# Reshaping a nanobody against RuvC

On RuvC, the crossover junction endodeoxyribonuclease of Bdellovibrio bacteriovorus, an exposed strand edge runs beside a helix and into an acidic loop. A nanobody covers this surface, which offers backbone hydrogen bonds, hydrophobic patches and negative charge.

Target sequence: MSLVILGVDPGSRITGFGVVRVANGKIEHINHGVIVMDGDDAFPRRMTELGSAFREVMEKYKPEQVVIEKIFLGKNADSAFKLGHARGVIMYEAGLGGAEVQEYATRSVKKGVTGNGGASKEDVQAILKVMLSLKTISRIDASDALAMACYHAFEMKKKALMQRAVSL

Starting nanobody: EVQLVESGGRLVRTGGSLRLSCAASGFTSSIRVMGWFRQAPGKEREVVAAIRTRGGITWHADFVKGRFTISRDNAKNTVYLQMNSLKPEDTAVYYCAASSSLIMGEHNWKIDYWGQGTQVTVSS

Predicted structure:
Amino acid sequence: MSLVILGVDPGSRITGFGVVRVANGKIEHINHGVIVMDGDDAFPRRMTELGSAFREVMEKYKPEQVVIEKIFLGKNADSAFKLGHARGVIMYEAGLGGAEVQEYATRSVKKGVTGNGGASKEDVQAILKVMLSLKTISRIDASDALAMACYHAFEMKKKALMQRAVSL
Amino acid sequence: EVQLVESGGRLVRTGGSLRLSCAASGFTSSIRVMGWFRQAPGKEREVVAAIRTRGGITWHADFVKGRFTISRDNAKNTVYLQMNSLKPEDTAVYYCAASSSLIMGEHNWKIDYWGQGTQVTVSS
Repeated sequence: MSLVILGVDPGSRITGFGVVRVANGKIEHINHGVIVMDGDDAFPRRMTELGSAFREVMEKYKPEQVVIEKIFLGKNADSAFKLGHARGVIMYEAGLGGAEVQEYATRSVKKGVTGNGGASKEDVQAILKVMLSLKTISRIDASDALAMACYHAFEMKKKALMQRAVSL
Repeated sequence: EVQLVESGGRLVRTGGSLRLSCAASGFTSSIRVMGWFRQAPGKEREVVAAIRTRGGITWHADFVKGRFTISRDNAKNTVYLQMNSLKPEDTAVYYCAASSSLIMGEHNWKIDYWGQGTQVTVSS
């Protein structure tokens, strides 16, 4: 049976998404892209536009799993609040669409995809292109989102193998 | 309804340049993204470039980066595709497209309106 995973790189101006299918232990690329809000719009309006566009993504791909980057407290307070609001919009829409929401730290995702938690975004993108047989991933936001989806696929496979081993 | 009318397609030599235009008319207030697709004979239609109607943020497919540039004239509700360093593999029908969605990327999410297309032919 196949499982659809949607990775999301939240942002108040640009939100990245990546969609993969996991079937027979293999990861298949479905699509990727970005949602681009107008930076000149008032923040509440940008959140409305984000939610509406993200709902379109949820309706088209109907993912069972939505994967989001954990918040890090290294940014200034204004950016952290805006990111938190964008994440809230995405989590609300993901739940409304029937998906389970998973969160991972960026460092864990980088380590899981590249073997190096300190890997550059370019290193991650290069590996994703090979793994998913893509010629290009033109936006880094979409690349980060695909990485999260792929990482979740690895974690689900690892969990399933551990459960089988224990029950023996 | 929104109507999209392309112009500027013609025969050019390899290495040449060409500028395509797409004029949008009708109820255009809901259009968030405009762009260009192309379709060579026997191939699937593929996205070439896209631009936000507000803010002017652009996207270009990797196979045209450095050679093609999308731009927009807000006053005339017109988008352009400047095509430089043309190659025979750029030969295709080029379609203008418009979307009410804010989604941009490698595979555009939703296209609400298509133009009729304009033929670009690049000779050796």

Residues are numbered sequentially along each chain, without an antibody numbering scheme. All structures and binding effects here are computed rather than measured.

Initially, the binder's CDR3 pairs with the strand edge while CDR2 reaches the acidic loop. Each design is built on and compared with the best so far, called the working design.

## G55N and L102K

Do G55N and L102K reduce affinity for the target? Yes, predicted affinity falls.

Binder L102 starts against target E49, with a backbone hydrogen bond to target V36, while binder G55 grazes target D38. Lysine might seem a natural partner for that glutamate, but the variant cannot be placed reliably, leaving the cause unclear.

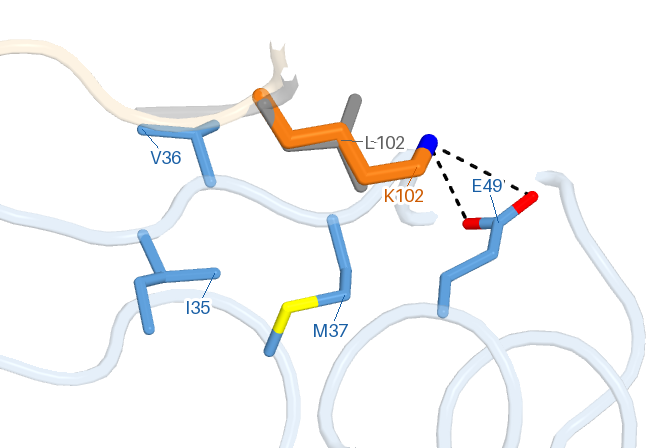
L102K beside target V36 and E49, with the old side chain gray, the new one orange and target residues blue. These views use one predicted model apiece and draw its polar contacts as dashes; the text counts only contacts that most of the models share.

## S29F, R32Y and G105A

Do S29F, R32Y and G105A leave binding better or worse? Neither; predicted binding looks about equal.

R32Y removes a positive charge near target R45, binder A105 brushes target F17 and the strand, and binder position 29 makes no lasting contact. Any relief from repulsion may be offset by losses such as binder S101's hydrogen bond to target E56.

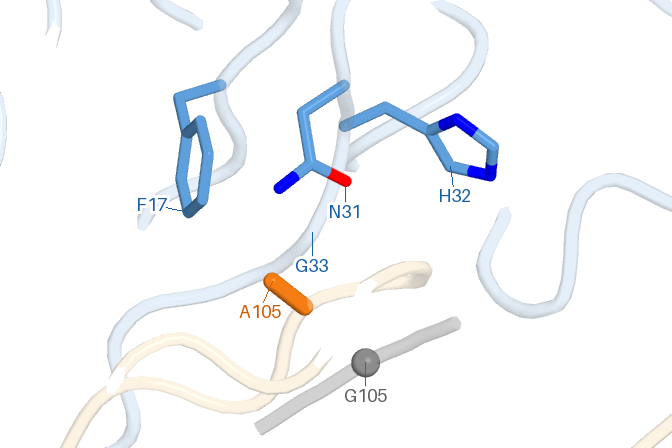
G105A beside target F17, N31, H32 and G33.

## R54Y and W109A

Do R54Y and W109A tighten or loosen the complex? Neither; the modelled complex is about as tight.

Binder position 54 trades salt bridges with target D38 and D41 for packing along target D38 to D40. Binder W109 only skims target K60, whereas alanine rests against target E56. New packing may compensate for the lost charge pairing.

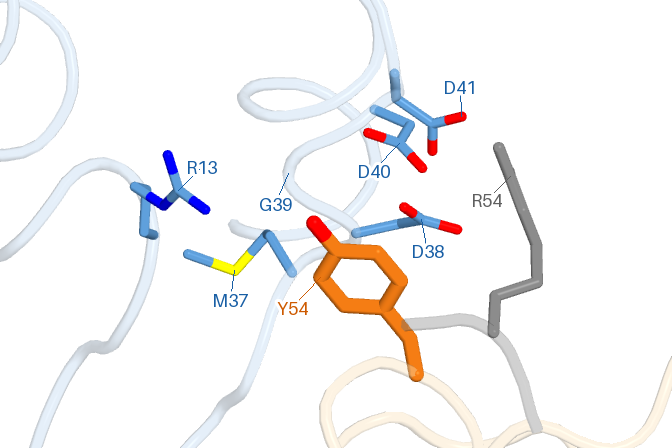
R54Y beside the target loop from D38 to D41.

## L102F

Does the L102F variant hold the target more tightly? Seemingly not; its predicted grip stays similar.

Phenylalanine keeps the backbone bond to target V36 and adds packing against target V36 and M37. However, the binder shifts and its R54 loses the salt bridge to target D41, perhaps cancelling the gain.

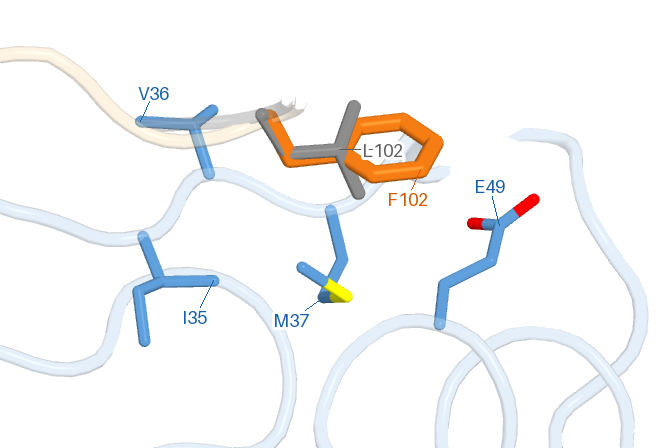
L102F among target I35, V36, M37 and E49.

## R52Y and W59E

Would R52Y and W59E strengthen the grip? No, they are predicted to weaken it.

Binder R52 donates hydrogen bonds to the backbone of target V36 and M37, and binder W59 lies against target S138 and R139. No dependable arrangement emerges for the variant. Losing either arginine's reach or tryptophan's broad face could be responsible.

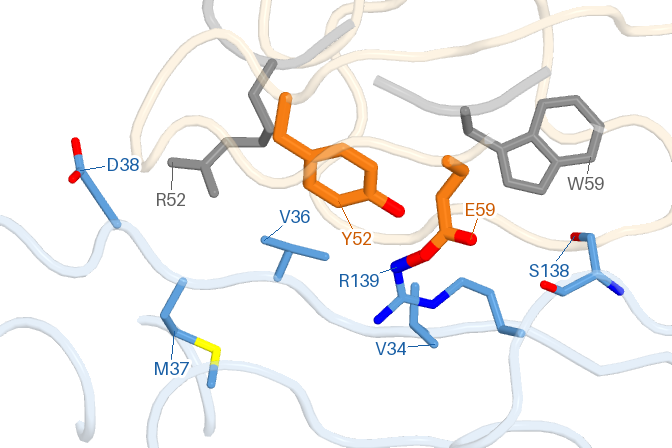
R52Y and W59E with target V36, M37, S138 and R139.

## I57T and M104I

Do I57T and M104I weaken or strengthen binding? They strengthen it in the prediction, and both enter the working design.

Threonine preserves isoleucine's packing on target V36 and adds hydrogen bonds to the backbone of target M37 and G39. Binder position 104 keeps its backbone bond to target V34. A small hydroxyl-bearing side chain plausibly suits the loop's exposed backbone, though neither substitution is tested alone.

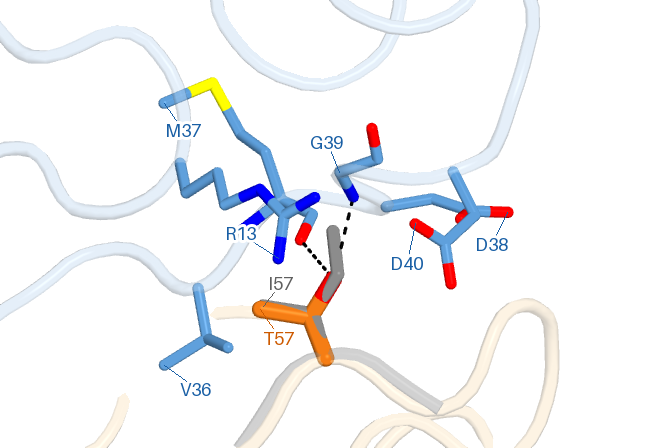
I57T near target V36, M37 and G39, with the old binder overlaid on the new pose.

## G105L, E106S and N108G

Do G105L, E106S and N108G reduce affinity? Yes, computed affinity decreases.

Binder L105 settles against target F17 and N31, and binder S106 retains the backbone bond to target H32. N108G removes a faint contact with target K60. Elsewhere, binder R52 and W109 lose packing on target V36 and Y61 respectively, so the local gains may come at the wider interface's expense.

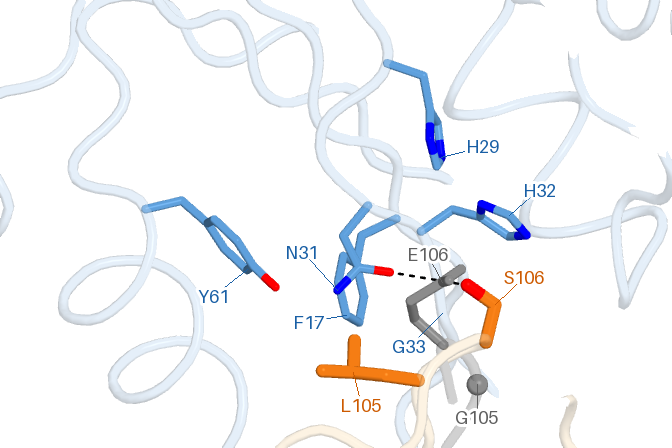
E106S and G105L beside target F17, N31 and H32.

## R52F, W59Y and L102V

Is binding better or worse with R52F, W59Y and L102V? Neither; it is predicted to be about equal.

Binder F52 gives up a salt bridge to target E49, and the shorter binder V102 keeps its backbone bond but leaves the target helix. Binder Y59 retains aromatic packing and hydrogen-bonds to target S138, which may help balance those losses.

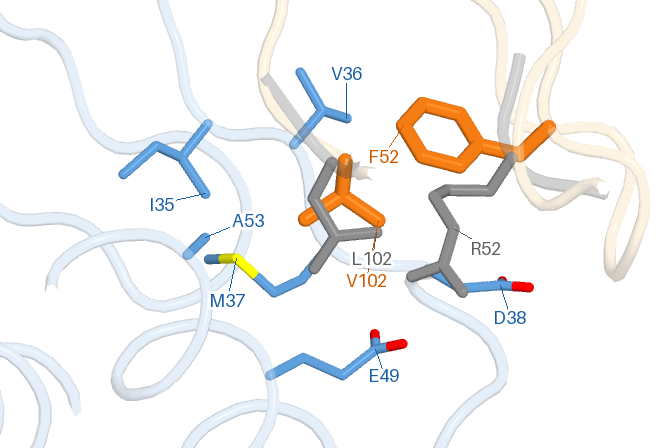
L102V and R52F with target V36, E49 and A53.

## E106P

Does E106P tighten or loosen the modelled complex? It tightens it, and proline joins the working design.

Glutamate lies against target N31 and shares a backbone hydrogen bond with target H32; proline simply rests on that histidine. The contacts do not explain the gain, though proline's ring may stiffen CDR3 in a useful shape.

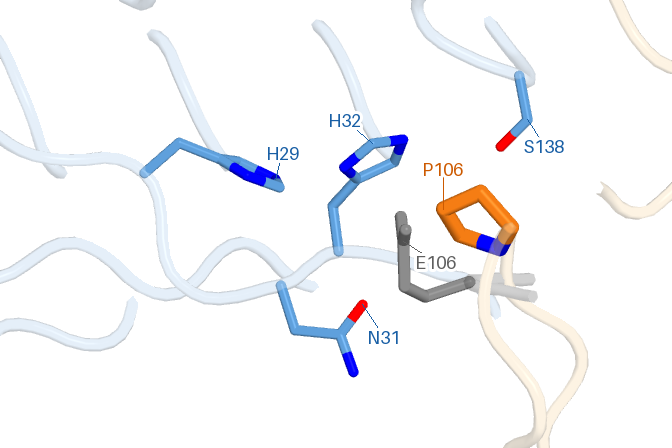
E106P beside target H29, N31 and H32.

## R54H, T57I and I104Y

Does the variant with R54H, T57I and I104Y hold on more tightly? Seemingly not; its predicted grip loosens sharply.

The substitutions remove the arginine paired with target D38 and D41, take away the threonine hydroxyl, and put a bulky ring at the strand pairing with target V34. Without a credible bound structure, their effects cannot be separated.

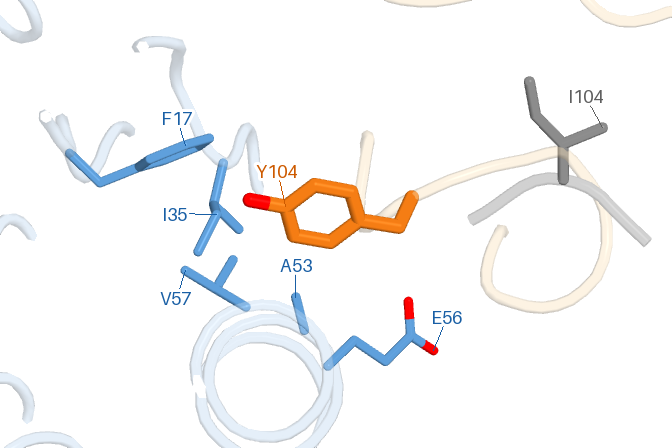
I104Y with target F17, I35 and V57, the old binder overlaid on the new pose.

## I103T, G105S and H107E

Would I103T, G105S and H107E strengthen the grip? No, the modelled grip weakens.

Binder T103 still touches target F17 but leaves target E56, while binder S105 and E107 engage target N31 more closely than their predecessors. Binder W59 loses packing on target S138 and R139. Added polarity may suit the hydrophobic patch around target F17 poorly.

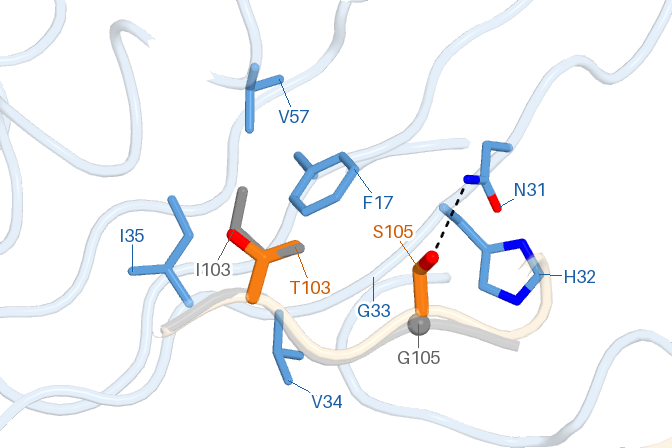
I103T and G105S near target F17, N31 and V57.

## S29F, I104M and G105A

Do S29F, I104M and G105A weaken or strengthen binding? They strengthen predicted binding, and all are carried forward.

The restored methionine keeps the backbone bond to target V34, alanine extends glycine's light contact to target F17 and N31, and binder F29 finds no steady partner. Binder R32 gains a salt bridge to target E49. S29F and G105A brought no gain earlier alongside R32Y, so context may matter.

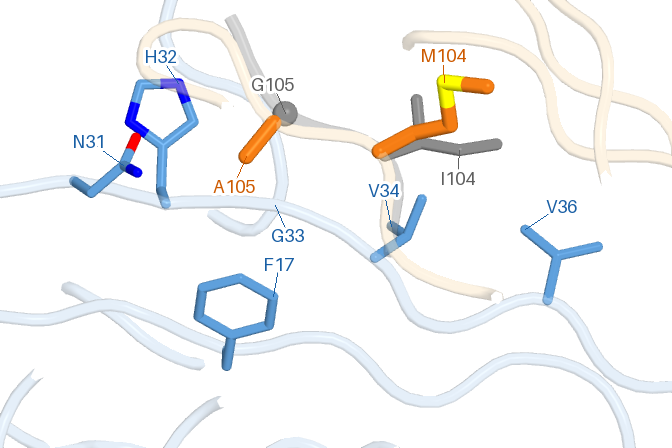
I104M and G105A beside target F17, N31 and V34.

## W59L

Does W59L reduce affinity? Yes, predicted affinity drops.

Tryptophan spans target I14, V34 and D141, whereas leucine touches target V34 and R139. Binder R52 and R54 also lose salt bridges to target E49 and D38 respectively, suggesting that a broad aromatic side chain helps seat CDR2.

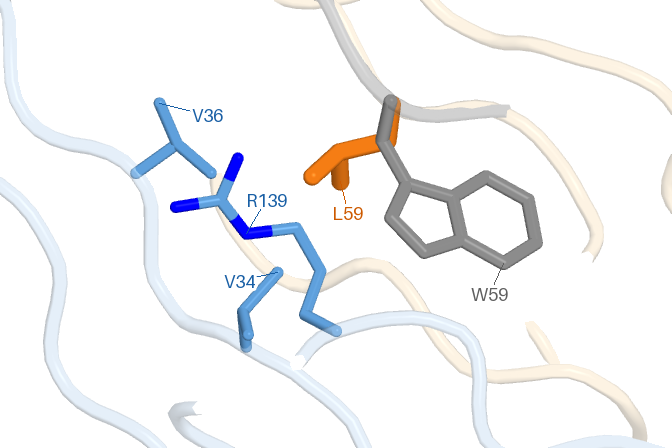
W59L near target V34 and R139, with the old binder overlaid on the new pose.

## L102M

Does L102M leave binding better or worse? Worse, according to the prediction.

Methionine keeps the backbone bond to target V36 but exchanges packing on target A53 for target M37, and binder R54 loses its salt bridge to target D38. Phenylalanine and valine were tolerated in earlier settings, so methionine's flexibility may matter more than its size.

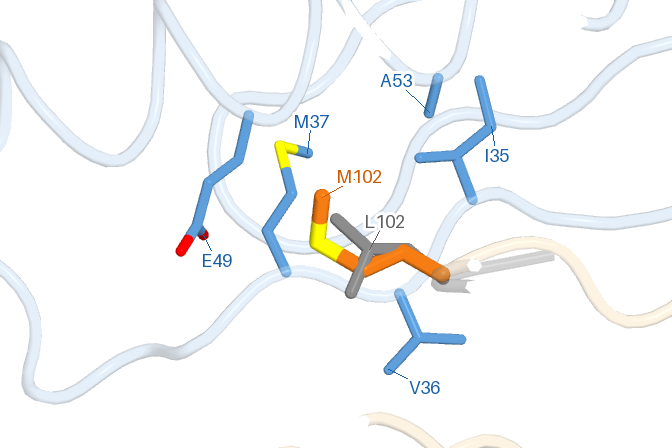
L102M among target V36, M37, E49 and A53.

## I103Y, A105Q and P106Q

Do I103Y, A105Q and P106Q tighten or loosen the complex? They loosen the modelled complex greatly.

Binder I103 fits against target F17, E56 and V57, with binder A105 and P106 close to the strand. Larger side chains may crowd this patch, and losing proline may relax the loop, but the variant's placement is too uncertain to tell.

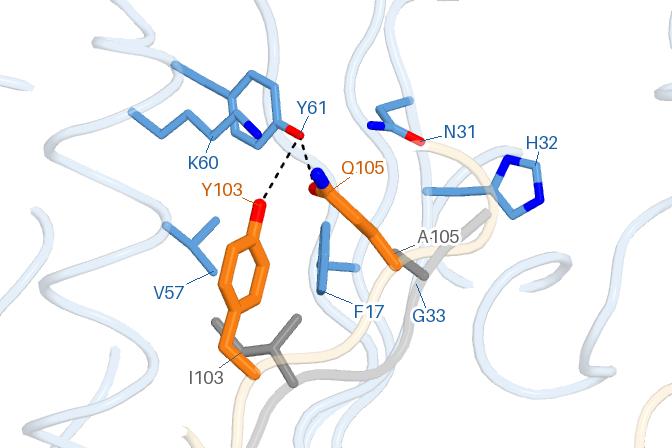
I103Y and A105Q with target F17, H32 and V57.

## What this target wants from a binder

The best design overall carries S29F, I57T, G105A and E106P. It is predicted to bind far better than the starting nanobody, with moderate confidence in its interface.

Final sequence: EVQLVESGGRLVRTGGSLRLSCAASGFTFSIRVMGWFRQAPGKEREVVAAIRTRGGTTWHADFVKGRFTISRDNAKNTVYLQMNSLKPEDTAVYYCAASSSLIMAPHNWKIDYWGQGTQVTVSS

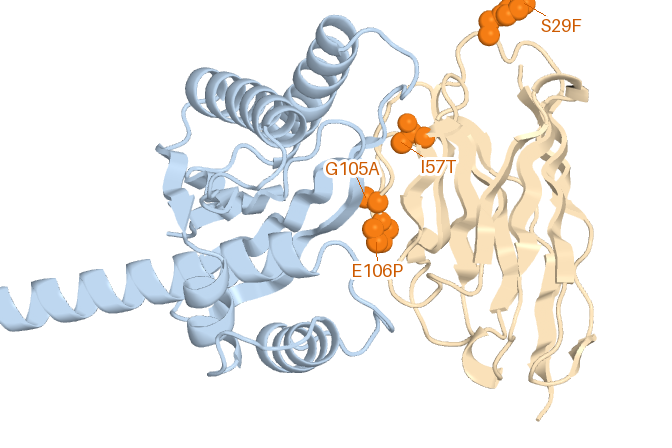
The final complex, with the target pale blue, the binder pale orange and side chains that differ from the start as orange spheres.

The predictions favor a CDR3 whose backbone at positions 102 and 104 pairs with target V36 and V34. Around that pairing, they favor binder L102 against the helix, hydrophobic I103 against target F17 and V57, a small residue at binder position 105 and proline at 106.

In CDR2, they favor threonine at 57 beside the target loop's backbone and an aromatic residue at 59 over target V34. Binder R32, R52 and R54 complement target E49, D38 and D41, although each can give way to an aromatic residue in some combination without predicted loss.

The clearest substitutions to avoid are W59L and L102M, each predicted to weaken binding alone. Combined substitutions also argue, less firmly, against charge at binder positions 59 and 102, tyrosine at 103 or 104, and bulky or polar side chains at 105.